Designing a minibinder for a copper chaperone

A phenylalanine projects from a helix of the target, a copper chaperone from the Telluria group (possibly a single domain of it). The site extends from this ring along the helix and across neighboring strands and loops. All structures and outcomes here come from computer predictions of the interface, and none is a laboratory measurement.

Target sequence: MQHDFQFSAPLAFADIERLTSALCTLPGVRGIDLEPGGREMHVEFDEDATSTQDITAALLGAGYGEARKEKSGGCCGGCCGG

Starting minibinder, 89 residues: SLNYAMFPSMSEDEKRSFIYLVIKEIIERSPELMRKISNFSKLERNMAIVRAVRYVMENGYEETEASIIAAARSAINLAIADIAAMLAN

Folding the sequences together gives this model.
């Protein structure tokens, strides 16, 4: 299964390090595709082992709010819990 | 194509990002390296590139095209060996 993530700012190398480390902790993540200067990351994962929610939580924990293609509204991300 | 002429004027963050792209290009252009990582997942391939950038920055290099490519090639071979050892356990 594949899911796409869009970021609000271009990725620096430090971002790539953090994203790679965060997603490495998930048992079902099979691949990531991103590069410096880009704003997109493509994640391949085994949905039996890891859910989209697990991926989103890992990104939020690493300090990345999610922005998806075609996503509108919504501000429930980490801001609600303080 | 990568702009090695601008490298000396780059910030440290820009240099790390540039070296990431150099390493990625070296792998993509090398049938030998592609064979070495043939059993790596895309995640493991990215881990190898990230590790290789760290090796380049830690070990030092001259800021010329030839030296950057040589350092990057040495670093990616070392990083691939590290990741392969991790996978063997």
């Amino acid at each position: 299964m594949q899911h796409d993530f869009q970021f609000s700012a271009p990725l620096a190398f430090a971002d790539i390090e953090r994203l790679t480390s965060a997603l490495c902790t998930l048992p079902g993540v099979r691949g990531i595709d991103l590069e410096p200067g880009g704003r997109e990351m493509h994640v391949e994962f085994d949905e039996d082992a890891t859910s989209t929610q697990d991926i989103t939580a890992a990104l939020l924990g690493a300090g990345y709010g999610e922005a998806r293609k075609e996503k509108s509204g919504g501000c429930c991300g980490g801001c609600c819990g303080g | 194509s990568l702009n090695y002429a601008m490298f000396p004027s780059m910030s440290e963050d820009e240099k790390r990002s540039f070296i990431y792209l150099v390493i990625k290009e070296i792998i993509e252009r090398s049938p030998e390296l592609m064979r070495k990582i043939s059993n790596f997942s895309k995640l493991e391939r990215n881990m190898a590139i990230v590790r290789a950038v760290r090796y380049v920055m830690e070990n030092g290099y001259e800021e010329t095209e030839a030296s950057i490519i040589a350092a990057a090639r040495s670093a990616i071979n070392l990083a691939i060996a590290d990741i392969a050892a991790m996978l063997a356990n």

The binder meets the site mainly through its second and fourth helices. Each variant is made from the working design, the best so far, and compared with it. Mutations always refer to the binder.

1. V53->I lengthens a fourth-helix side chain that rests on target F13. Computed binding goes down. Isoleucine still reaches F13, and binder L43 gains target T20, but binder Y20 loses F13 and binder N46 loses target I32. The extra methyl group may shift the surrounding packing.

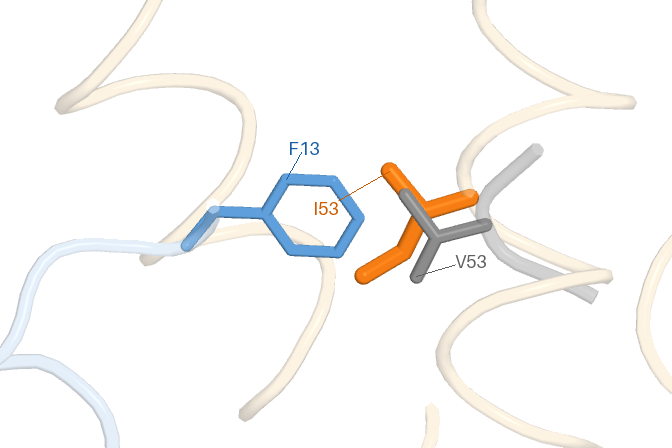
V53->I beside target F13, with the old side chain in gray, the new one in orange and the target in blue. Each close-up shows one of several predicted models, with close polar atoms joined by dashes; the text follows the consensus of the predictions, so the two can differ.

2. L43->W replaces a fourth-helix leucine that packs against target C24, V29 and I32 and shares a backbone hydrogen bond with target R30. Predicted binding is reduced. Tryptophan touches more of the target, including T20 and L23, and hydrogen-bonds to the V29 backbone. However, the R30 bond disappears and binder M47 leaves target C24, suggesting that the ring displaces useful interactions.

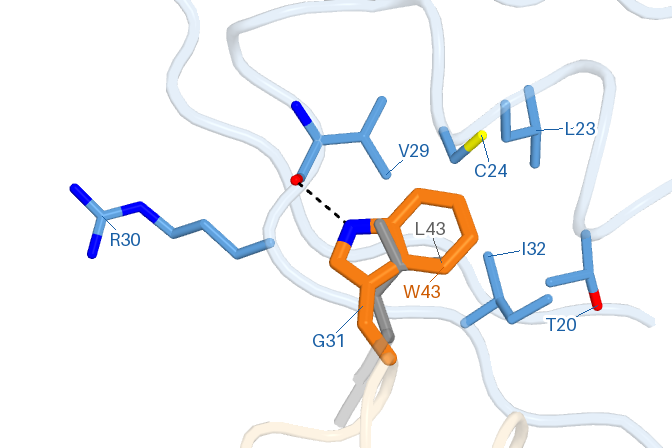
L43->W among target T20, L23, C24 and V29 through I32.

3. R16->I/V50->F alters two residues that contact target F13, from the second and fourth helices respectively. Computed binding goes down sharply, and the binder has no reliable placement. Crowding around F13 is plausible, but neither mutation can be blamed individually.

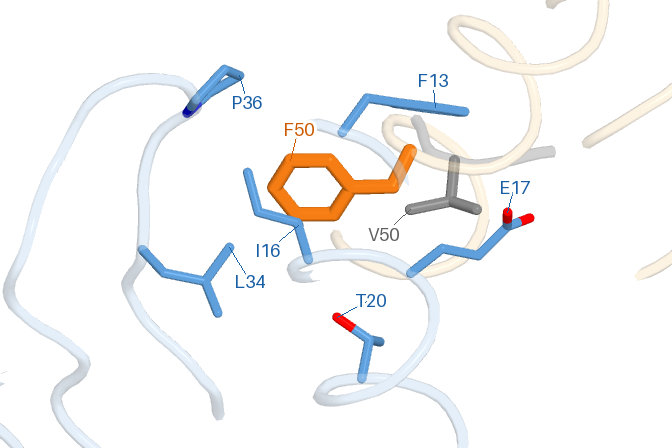
V50->F near target F13, I16, E17 and T20.

4. M6->D/L43->K puts charges at a first-helix position without stable target contact and at the leucine lying against target C24, V29 and I32. Predicted binding is reduced. D6 likewise makes no stable contact. K43 keeps C24 and the bond to target R30 and adds one to the V29 backbone, but nonpolar packing on V29 and I32 is lost. Charge may suit this patch poorly, although the two mutations are not separated.

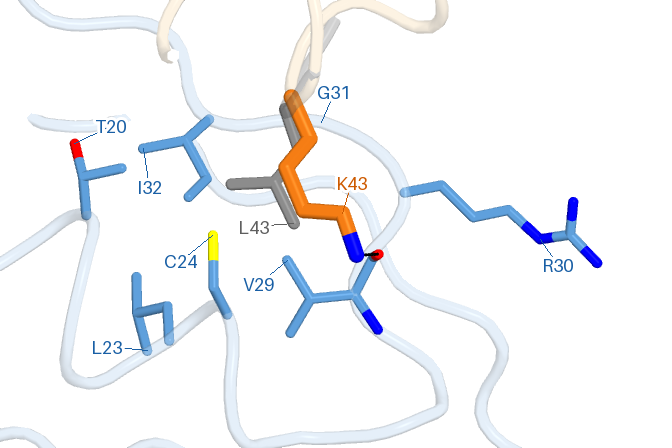
L43->K facing target C24, V29, R30 and I32.

5. L43->F offers a single aromatic ring to the same patch of target C24, V29 and I32. Computed binding goes down. Phenylalanine reaches target T20, L23 and G31 but gives up V29 and the backbone bond to R30, while binder M47 loses C24. As with tryptophan, a rigid ring seems to obstruct the close backbone approach.

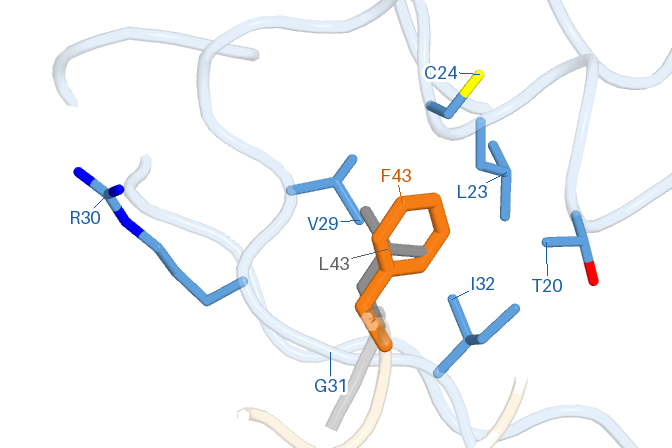
L43->F against target T20, L23, C24, G31 and I32.

6. Y20->W enlarges a second-helix aromatic that lies on target F13, I16 and P36. Predicted binding is essentially unchanged. Tryptophan retains F13 and P36 and trades I16 for target E35, while binder M47 loses target C24. Either ring apparently covers this surface adequately, and tyrosine stays.

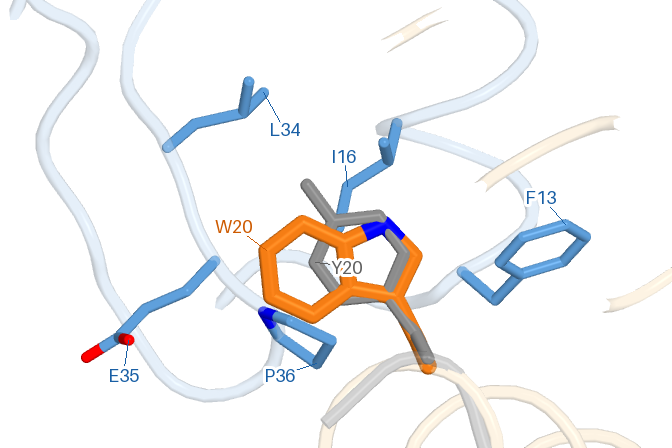
Y20->W with target F13, I16, E35 and P36.

7. L43->P changes the residue whose backbone bonds to target R30 and whose side chain meets C24, V29 and I32. Computed binding goes down steeply, leaving no dependable model of the complex. Proline lacks an amide hydrogen and has little reach, so it probably compromises both roles.

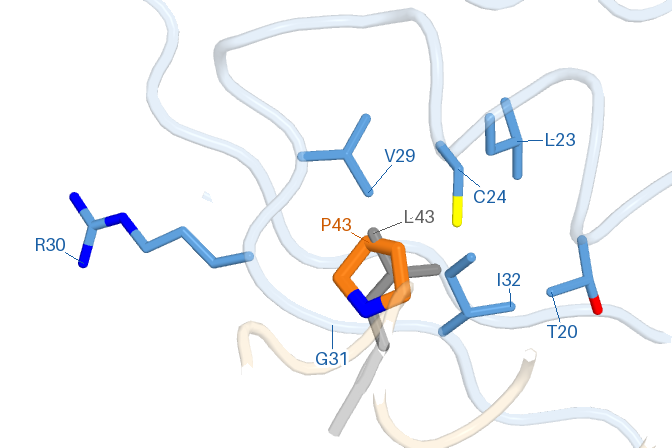
L43->P near target C24, V29, R30 and I32.

8. N46->Q adds a methylene to a fourth-helix residue that hydrogen-bonds to target T20 and touches target I32. Predicted binding is improved. Glutamine preserves both interactions and also packs against T20, so its length likely allows a closer fit without sacrificing the polar group. This variant becomes the working design.

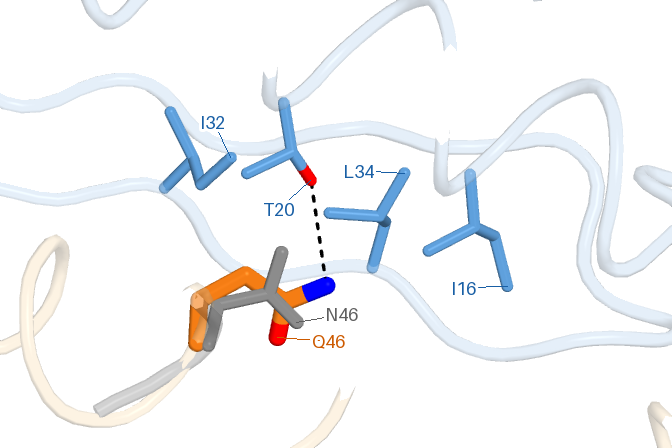
N46->Q beside target T20 and I32.

9. R16->M/L33->F changes the arginine on target F13 and a third-helix leucine with no persistent target contact. Computed binding goes up. M16 packs on F13, binder F33 still has no regular partner on the target, and binder Q46 loses its hydrogen bond to target T20. Methionine may suit the ring better, or binder F33 may stabilize the fold, but their contributions cannot be separated. Both are carried forward.

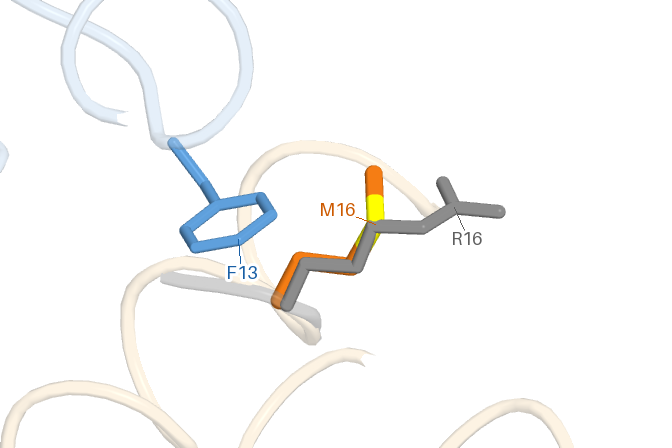
R16->M next to target F13.

10. S17->N replaces a second-helix serine that hydrogen-bonds to the backbone of target F13 and touches target P36. Predicted binding is about unchanged. Asparagine does both jobs and also reaches target A12, suggesting that either small polar residue serves. Serine is retained.

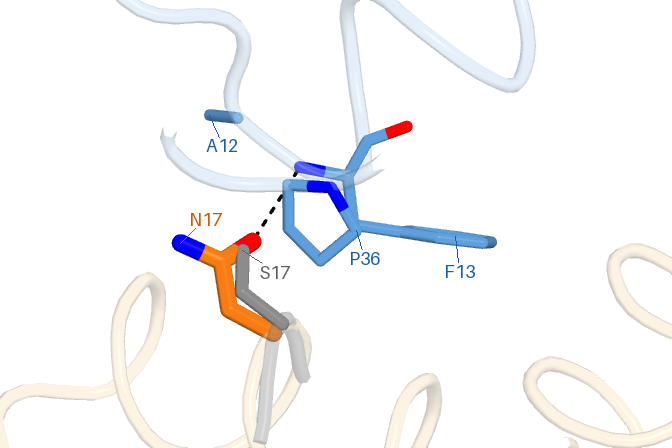
S17->N with target A12, F13 and P36.

11. Y20->R substitutes a long, positive side chain for the ring, which at this stage rests on target F13 and P36. Predicted binding is greatly reduced, and the docking becomes uncertain. Arginine probably cannot reproduce the broad nonpolar face that tyrosine and tryptophan present.

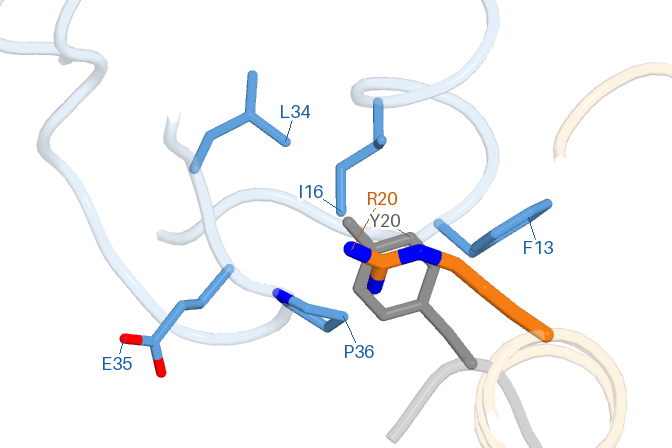
Y20->R near target F13, I16 and P36.

12. S17->P/Q46->N removes the serine bonded to the backbone of target F13 and shortens the glutamine lying on target T20 and I32. Computed binding goes down by a wide margin, with no trustworthy arrangement of the chains. Asparagine was tolerated in the starting design, so helix-disrupting proline is the likelier cause, though it is not tested alone.

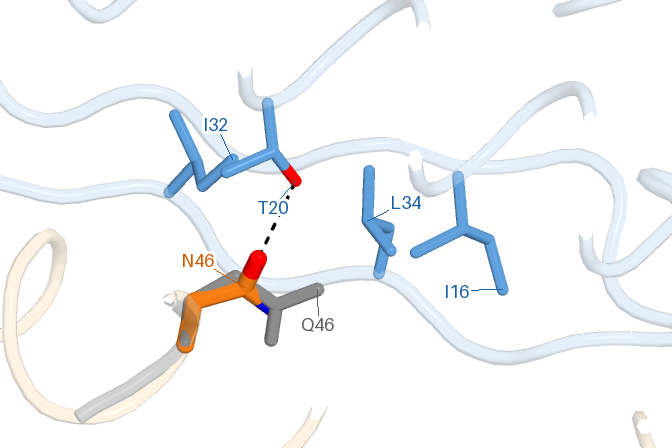
Q46->N near target I16, T20, I32 and L34.

13. L21->N makes a polar residue of a second-helix leucine that only grazes target P36. The variant leaves predicted binding roughly unchanged. Asparagine's contact is equally marginal, which suggests that this position contributes little. The working design keeps leucine.

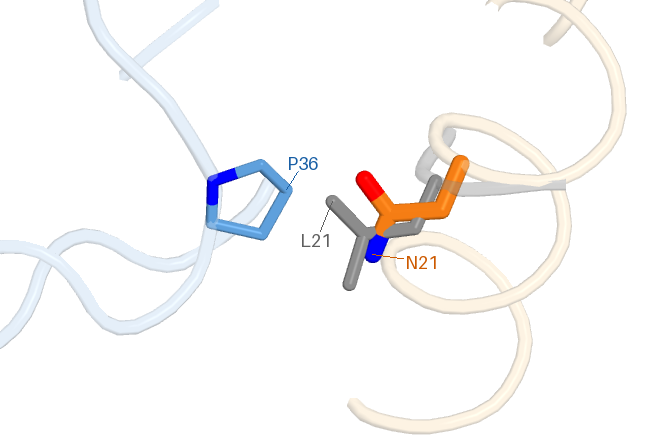
L21->N beside target P36.

14. L43->M places an unbranched side chain where leucine meets target C24, V29 and I32. Predicted binding is improved. Methionine keeps these contacts and the backbone bond to target R30 while adding target L23 and G31, and binder Q46 regains its hydrogen bond to target T20. Flexibility likely lets it fill the patch without the disruption seen with rings. M43 joins the working design.

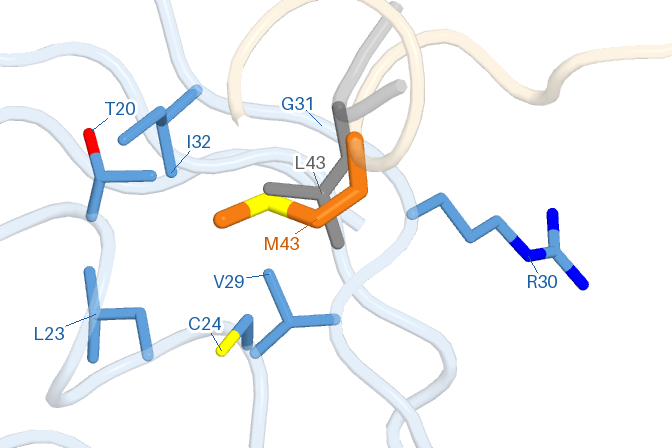
L43->M among target L23, C24 and V29 through I32.

15. R54->Y replaces the fourth-helix arginine that forms a salt bridge with target E17. Computed binding goes down. Tyrosine packs against target F13 and E17, but this added surface apparently fails to compensate for the lost charge pair.

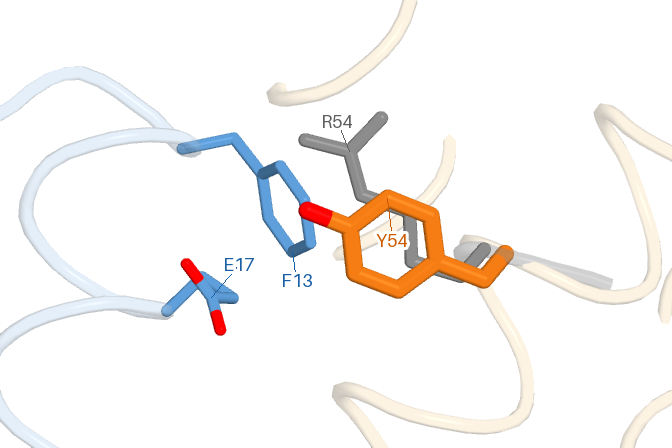
R54->Y with target F13 and E17.

16. M43->I shortens and branches the side chain spanning target L23, C24, V29, G31 and I32. Predicted binding is reduced. Isoleucine preserves the backbone bond to target R30 and packs on that residue, but no longer reaches L23 or G31. Nonpolar character alone seems insufficient without methionine's reach.

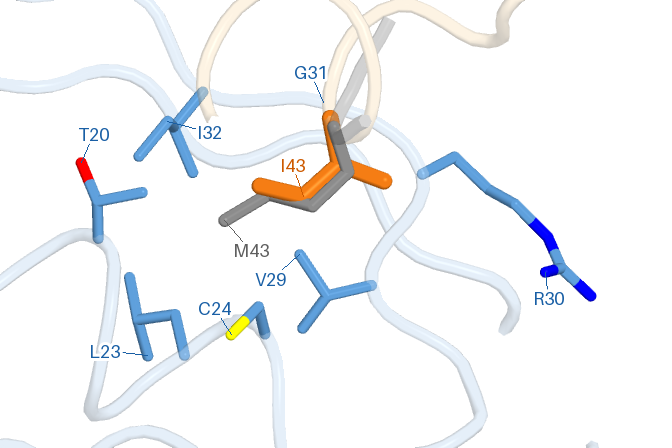
M43->I facing target L23, C24 and V29 through I32.

17. Y20->E puts a carboxylate in place of the ring covering target F13, I16 and P36. Computed binding goes down markedly. Glutamate only skims those residues. Since arginine also fares badly while tryptophan is tolerated, loss of the aromatic surface is a likelier explanation than the sign of the charge.

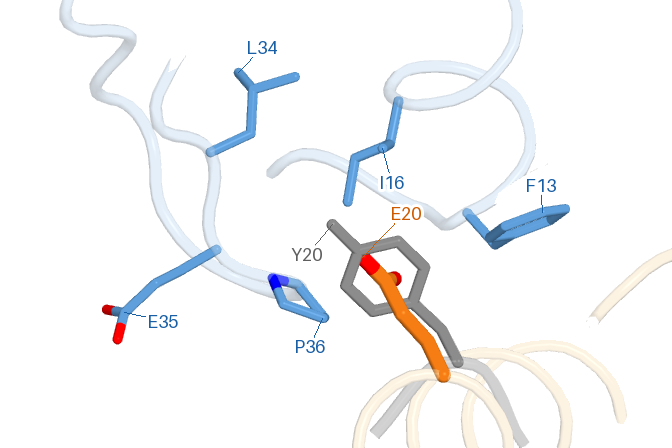
Y20->E near target F13, I16 and P36.

The best design overall is the variant from paragraph 14, carrying R16->M/L33->F/L43->M/N46->Q. Its predicted binding is greatly improved over the start, and its interface is modelled with confidence.

Final sequence: SLNYAMFPSMSEDEKMSFIYLVIKEIIERSPEFMRKISNFSKMERQMAIVRAVRYVMENGYEETEASIIAAARSAINLAIADIAAMLAN

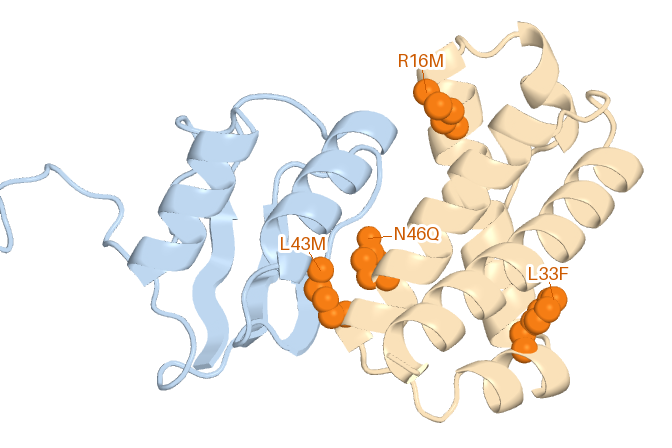
The final complex, with the target in pale blue, the binder in pale orange and side chains that differ from the start as orange spheres.

Against this target, the predictions favor a nonpolar surround for F13, supplied by binder M16, Y20, V50 and V53, with an aromatic at position 20. At the patch around target L23, C24, V29 and I32, they favor flexible methionine at binder position 43, with its backbone bond to target R30 intact. Glutamine suits binder position 46 against target T20, and serine or asparagine suits position 17 against the F13 backbone.

Salt bridges complete the modelled interface. Binder R54 pairs with target E17, binder K24 with target E35, and binder K42 with target D33 and E44, although only the first is tested by mutation. The predictions disfavor charge at binder position 20, rings, proline or isoleucine at 43, isoleucine at 53 and tyrosine at 54. Charge at 43, a ring at 50 and proline at 17 are also suspect, on the weaker evidence of paired mutations.